Editing an antibody against a Bacillaceae DUF3888 domain-containing protein

The starting design is an antibody Fv that sits across the strands of a DUF3888 domain-containing protein from Bacillaceae, reaching a loop and a helix as well. All structures and effects described here come from computational prediction, and real binding may differ.

Target: MKMGKKDVIEEKLLRFAAPNLYQKMVDVFSSYNIHSYDIYATVVKQEKGYDLTLRFSQSFSQSVTAFVSFEQAKNPDEEVTSFLKETAEKCKNQLISDYYKMIKL

Starting design: VH: EVQLVESGGGLVKPGGSLRLSCAASGFTFSKHDMHWVRQTPEKRLEWVATISDDGDDTYFPDSVKGRFTISRDNAKNSLYLQMNSLRAEDTAVYYCAREKPRTVGDPGIALDVWGQGTTVTVSS VL: DIVMTQTPLSLSVTPGQPASISCKSSQRLDYTSGKAFLNWYLQKPGQSPQLLIYYVSKRASGVPDRFSGSGSGTDFTLKISRVEAEDVGVYYCMQMLRRPYTFGGGTKVEIK

Predicted structure:
């Protein structure tokens, strides 16, 4: 009888779900010379906030995750900013590493 | 310094009622979701209730839903469990437990502080 | 309901030797790979449970680094690299992904 009843895991793009947080991510990453297309940012909505996943590196094979409250998503605070800076630094180092792999003989 | 102390356990006949209390100290009580967890004589652990930090949301497993009520008084740093229509299978040690909140760098959920427990025996 | 199955039911371990405890869930506990609300507790004789490991692998405050957790999906493991006399008790895993929150049946660890 129950055709089509499924568990739904709904990952959404950060840009649409939490635009202020997305803009903060873009601003922080641009200060590390990282373009937005090098980062794939998604969220899963939870009871009190979002599970945020940032994917980067070749084919987005590297990822980091965090929990961001709904209030933090609207008004990113220092805790969020510190996480974004740490992630940007990790991403920068990985992009440099990827570049060297690409030019290696 | 961080403490949870349960009280109100005792012997009660089937169909009876008891009210458990949990006194919290050493932390900001109103910032934490709180839980009751029971341990049966066979040493199985069973979650029995959750209340949100502001008291607005409560949750129960089917085994106690409709018979148990959880409440809190943040001004008194106190958590309560009202148990009605008690059954023999409700016989257990009842613990109150504090939930660690999720944060950006520490996103896990856990019951990080437990009280010493209070014993409830439901017997004819 | 998510059923949590622990093995073995009991362990008898020579002091200084490693121990490993398995916890298997009836459903996946992770949303994205490696991120699961899976916790481990130790109940020492005569005491209430105490948190050892949460979020699969994070040690609670004051927990020695001989305790480690790992796993993903439905399969999780607690390891004690060198069992000491103070590690005696019953170990429980717990999931907090979905209500009702559920515990494993426990694993009793003894010194032989």

Numbering runs sequentially along each chain, without an antibody scheme. In heavy-chain CDR-H3, Arg102 forms a salt bridge with target Asp51 and, like Pro107, rests against target Phe67. Heavy-chain Val104 pairs its backbone with that phenylalanine and leans on target Glu79 and Phe83. Heavy-chain Asp33 and Asp53 pair with target Lys48. Light-chain Arg99 pairs with target Glu47, while light-chain Tyr31 and Lys35 lie against target Val44 and Thr65, respectively. Each candidate is compared with the template, the best design so far.

The first candidate carries heavy-chain R102K and T103E, and predicted affinity is far lower. No reliable pose emerges. Lysine may poorly replace arginine's flat guanidinium group at target Asp51 and Phe67, or the new glutamate may repel target Glu79.

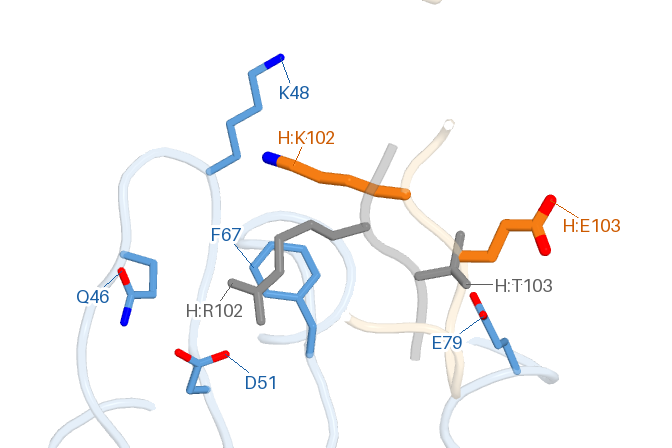
Heavy-chain R102K and T103E are overlaid on the template pose near target Asp51, Phe67 and Glu79, with old side chains gray, new ones orange and target residues blue. Each close-up shows one of several predicted models, with close polar atoms joined by dashes; the description keeps to bonds found in a majority of the models.

With light-chain Y55H and R99K, computed binding goes down sharply, and the antibody's placement becomes uncertain. In the template, light-chain Tyr55 only grazes target Thr65, and lysine keeps the charge facing target Glu47, so the contacts do not readily explain the loss.

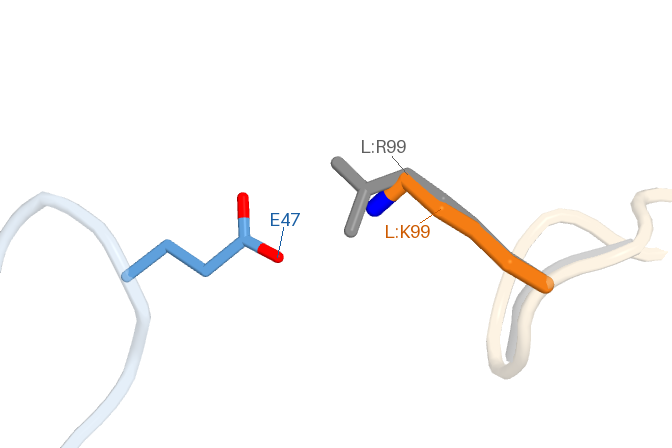
Light-chain R99K is overlaid on the template pose beside target Glu47.

Heavy-chain T103W and G105N are predicted to be tolerated, leaving the template unchanged. Tryptophan, like threonine, only skims target Phe67 and Glu79. Asparagine trades glycine's faint contact with target Glu79 for faint ones with Phe83 and Glu86. The added bulk apparently finds little to grip.

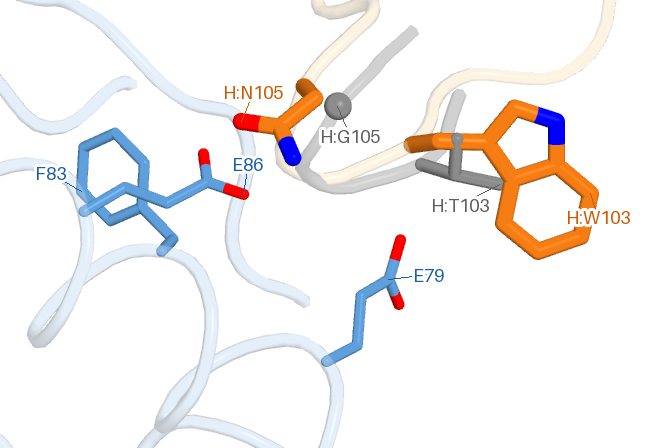
Heavy-chain T103W and G105N appear with target Glu79, Phe83 and Glu86.

Heavy-chain T58K with light-chain K35G leaves predicted affinity about level, and the template stays. Heavy-chain position 58 has no lasting contact either way. Glycine gives up the packing against target Thr65 and the pose moves, suggesting that this contact is dispensable.

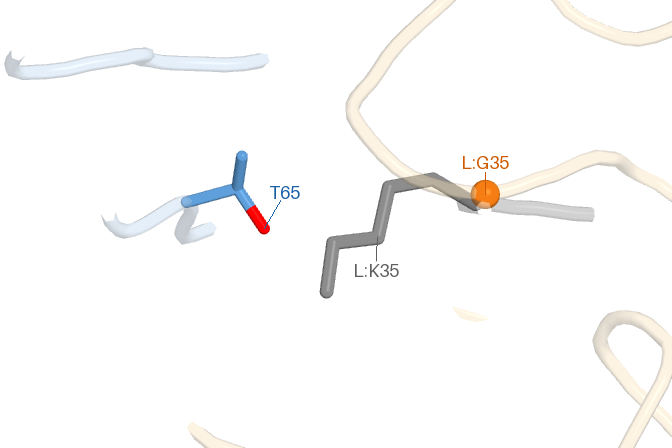
Light-chain K35G is shown beside target Thr65.

For heavy-chain G105H and light-chain K58N, predicted affinity is higher, and both edits enter the template. Where glycine hardly reached target Glu79, histidine lies against Phe83 and hydrogen-bonds to Glu86 on the target helix. A polar ring suits these aromatic and acidic neighbours. Light-chain position 58 makes no stable contact before or after, so histidine is the likelier contributor, though it is not tested alone.

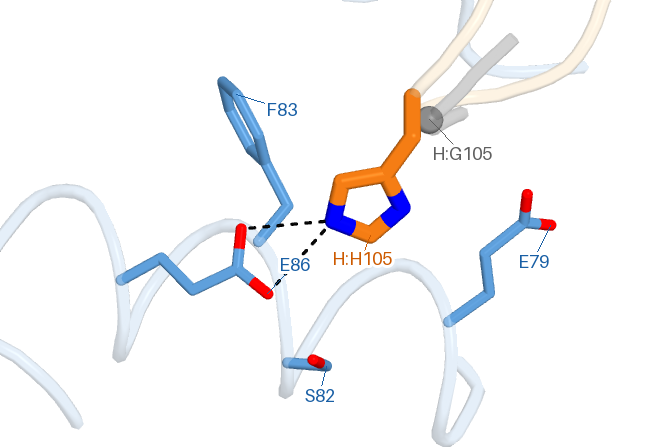
Heavy-chain G105H appears with target Glu79, Ser82, Phe83 and Glu86.

Combining heavy-chain D53E with light-chain R99H leaves computed binding essentially unchanged, and neither is kept. The longer acid still pairs with target Lys48. Histidine loses the salt bridge to target Glu47, which therefore seems inessential here.

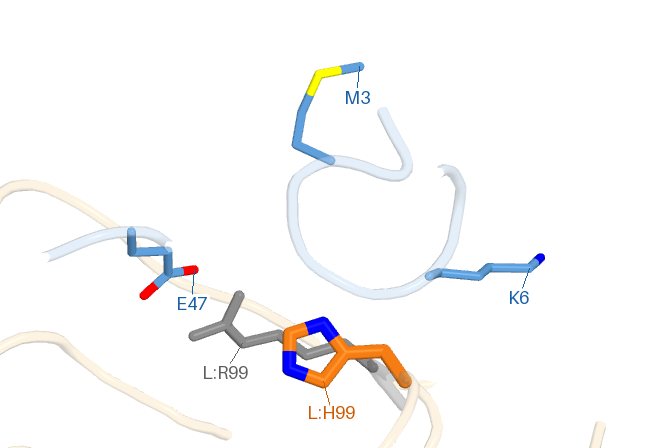
Light-chain R99H is drawn with target Met3, Lys6 and Glu47.

Heavy-chain P107A and light-chain R99K are predicted to be tolerated but are not adopted. Alanine preserves proline's packing against target Ala66 and Phe67, and lysine preserves the bridge to target Glu47. This points toward light-chain Y55H as the earlier problem, although the template has since changed.

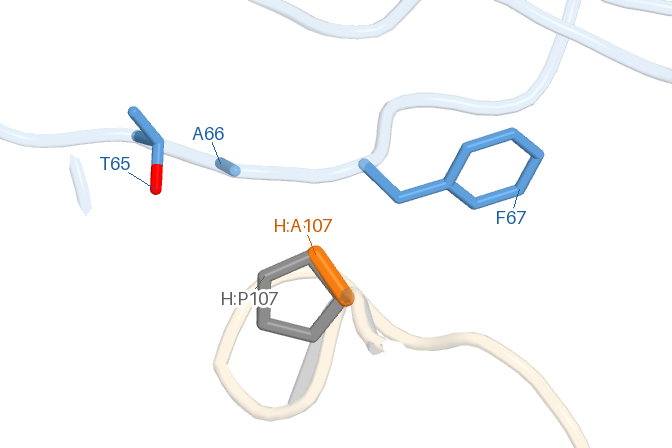
Heavy-chain P107A sits beside target Thr65, Ala66 and Phe67.

Light-chain T32E and R99N are predicted to be severely damaging. Threonine hydrogen-bonds to target Thr53 and Arg55; glutamate instead forms a salt bridge with Arg55 and a hydrogen bond to target Ser63. Asparagine loses target Glu47 and merely brushes Asp7. The antibody shifts, pairing heavy-chain Asp33 with target Lys5 while light-chain Arg98 loses its packing against target Asp7. New salt bridges apparently need not compensate for a disturbed fit.

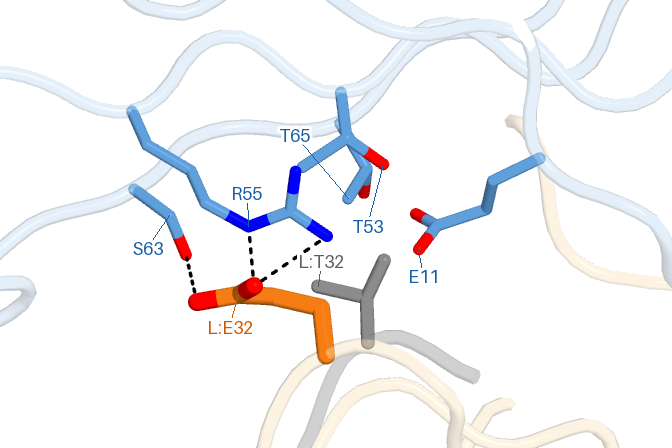
Light-chain T32E appears among target Thr53, Arg55, Ser63 and Thr65.

After heavy-chain R102K and light-chain Y31H, computed binding drops steeply, with no dependable pose. The template's tyrosine nestles among target Ile9, Glu11, Val44 and Asp51 and hydrogen-bonds to Asp51, a span histidine may be too short to cover. R102K also featured in an earlier loss, so either edit could be responsible.

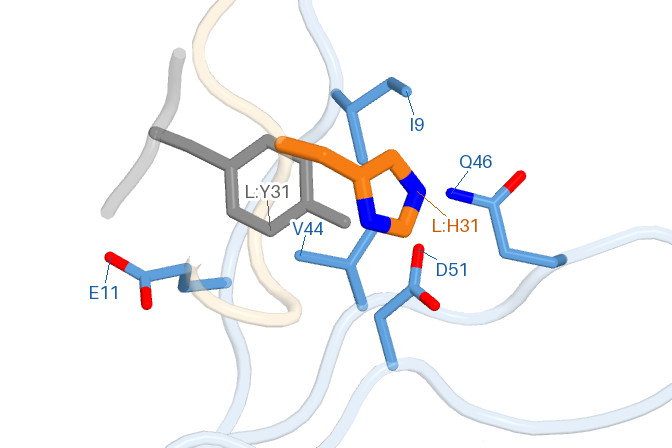
Light-chain Y31H is overlaid on the template pose among target Ile9, Glu11, Val44 and Asp51.

Light-chain Y31V and Y55H give much lower predicted affinity and no settled placement. Both edits remove a tyrosine that hydrogen-bonds in this template, to target Asp51 and Thr65 respectively. Valine also lacks the broad ring for packing. Either loss could explain the result.

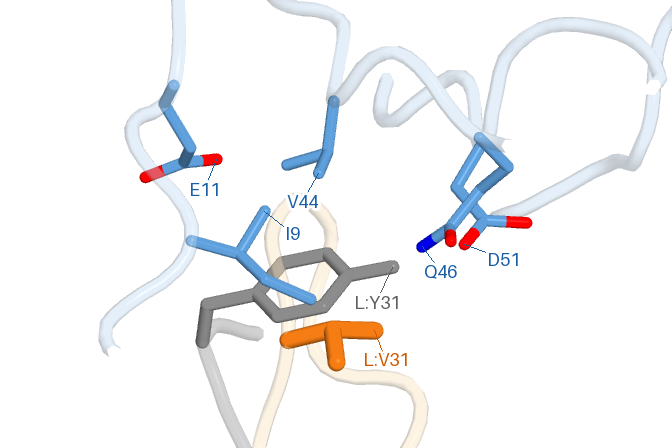
Light-chain Y31V is superimposed on the template pose near target Ile9, Val44 and Asp51.

Heavy-chain H105R with light-chain S33A is predicted to be advantageous, and this candidate becomes the template. Arginine gives up histidine's packing against target Phe83 but hydrogen-bonds to Ser82 and forms a salt bridge with Glu86. A full positive charge plausibly suits this acidic helix better. Light-chain position 33 has no persistent contact either way, though an indirect contribution remains possible, and light-chain Tyr31 loses its packing against target Glu11.

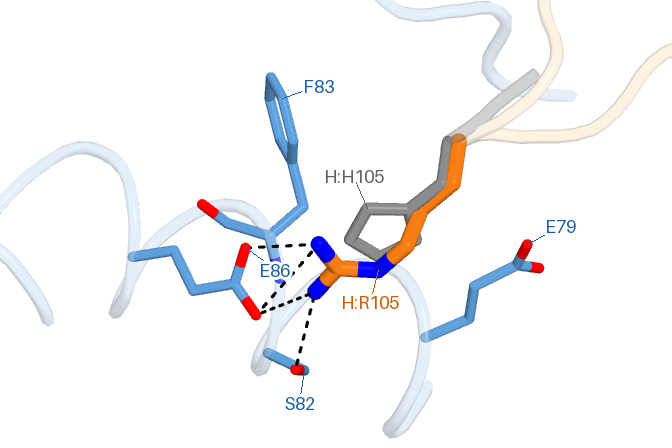
Heavy-chain H105R is shown with target Ser82, Phe83 and Glu86.

With heavy-chain I109R and light-chain R98Q, predicted affinity hardly moves, so the template stands. The new arginine just reaches target Gln46, where isoleucine had no regular contact. Glutamine loses a hydrogen bond to the backbone of target Asp7 and loosens the packing against Asp7 and Ile9. A small gain and loss may cancel.

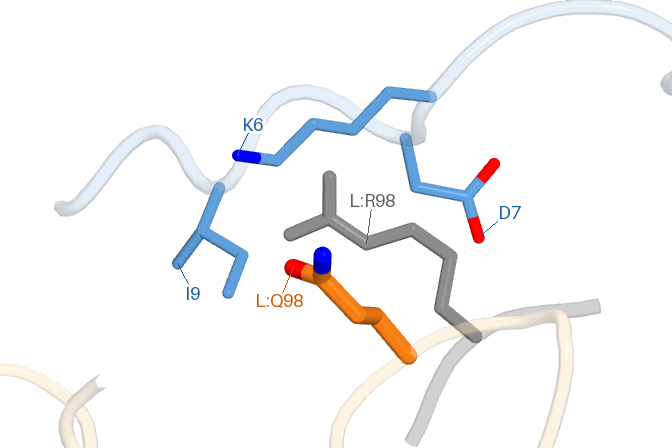
Light-chain R98Q appears beside target Lys6, Asp7 and Ile9.

When heavy-chain I109R is paired with light-chain D30Q, computed binding goes up, and both are carried forward. Arginine now hydrogen-bonds to target Gln46. Light-chain position 30 still has no stable contact, though removing an acid may help against this acidic surface. Elsewhere, heavy-chain Tyr59 meets target Glu47, and heavy-chain Thr103 and light-chain Thr32 gain backbone hydrogen bonds with target Phe67 and Glu11. Heavy-chain Val104 loses its hydrogen bond to target Glu79, and light-chain Lys35 and Arg98 stop packing against target Thr65 and Asp7. The credit belongs to the pair.

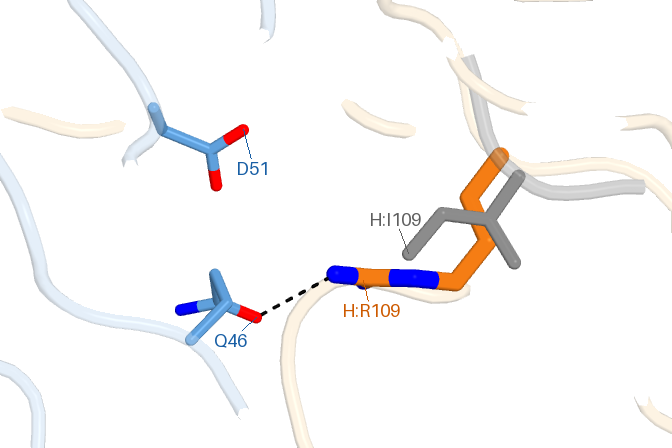
Heavy-chain I109R is drawn with target Gln46 and Asp51.

Heavy-chain R102V and light-chain R99Y are predicted to be highly damaging, and no convincing pose remains. Both remove positive charges that pair with target acids: Asp51 for the first, and Glu47 and now Asp7 for the second. Leaving these acids unpartnered is a plausible cause.

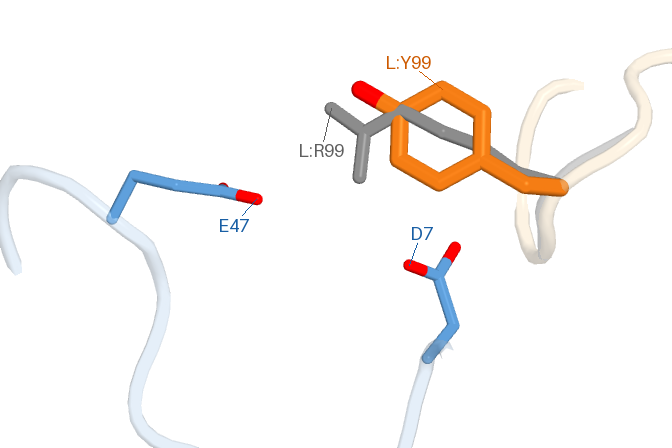
Light-chain R99Y is overlaid on the template pose near target Asp7 and Glu47.

For heavy-chain R109H with light-chain T32I, predicted affinity is far lower. Histidine loses target Gln46, and isoleucine replaces threonine's hydrogen bonds to target Glu11 with packing against Glu11 and Asp51, probably a poor setting for a hydrocarbon. The antibody repositions and gains contacts with target Lys48, Val80 and Gln46, but heavy-chain Pro107 leaves target Ala66 and Phe67, and light-chain Ala33 leaves target Arg55.

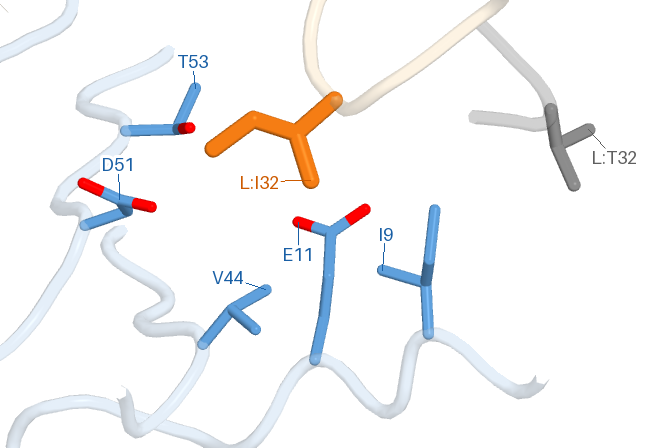
Light-chain T32I appears near target Glu11, Asp51 and Thr53, with the template overlaid on the new pose.

Heavy-chain D53E and V104E send computed binding far down, without a trustworthy pose. Because D53E was tolerated in another pairing, suspicion falls on V104E. It puts an acid where valine fits against target Ala66, Phe83 and the negatively charged Glu79.

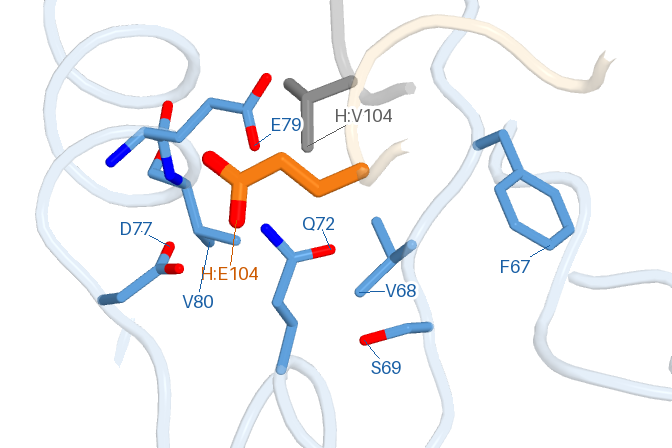
Heavy-chain V104E is overlaid on the template pose near target Phe67, Glu79 and Val80.

The best design overall carries heavy-chain G105R and I109R with light-chain D30Q, S33A and K58N. Its predicted affinity is far higher than the starting design's, and its interface is modelled with confidence.

Final design: VH: EVQLVESGGGLVKPGGSLRLSCAASGFTFSKHDMHWVRQTPEKRLEWVATISDDGDDTYFPDSVKGRFTISRDNAKNSLYLQMNSLRAEDTAVYYCAREKPRTVRDPGRALDVWGQGTTVTVSS VL: DIVMTQTPLSLSVTPGQPASISCKSSQRLQYTAGKAFLNWYLQKPGQSPQLLIYYVSNRASGVPDRFSGSGSGTDFTLKISRVEAEDVGVYYCMQMLRRPYTFGGGTKVEIK

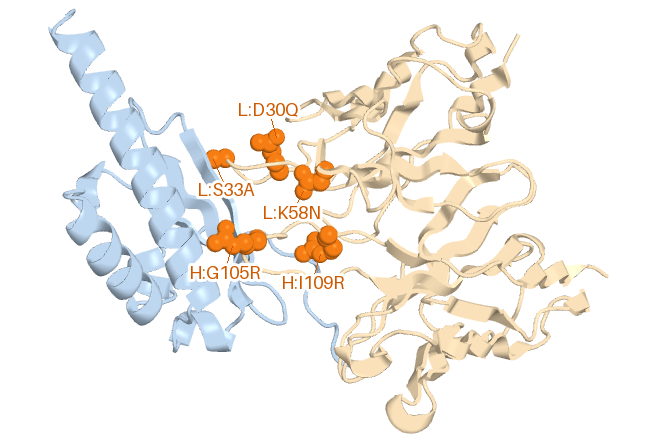
The final complex shows the target in pale blue, the binder in pale orange and side chains changed from the start as orange spheres.

The predictions favor a CDR-H3 whose backbone pairs with target Phe67, with heavy-chain Arg102 facing target Asp51, hydrophobic Val104 against the helix, and a compact residue at 107. Around this core, they favor heavy-chain arginines at 105, for target Ser82 and Glu86, and at 109, for target Gln46, plus CDR-H2 acids for target Lys48. On the light chain, they favor tyrosines at 31 and 55, small polar Thr32, and probably a positive residue at 99 near target Asp7 and Glu47. They disfavor replacing heavy-chain Arg102, adding acids near target Glu79, shrinking those tyrosines or enlarging light-chain Thr32. Because every candidate pairs its edits, each of these preferences remains an inference.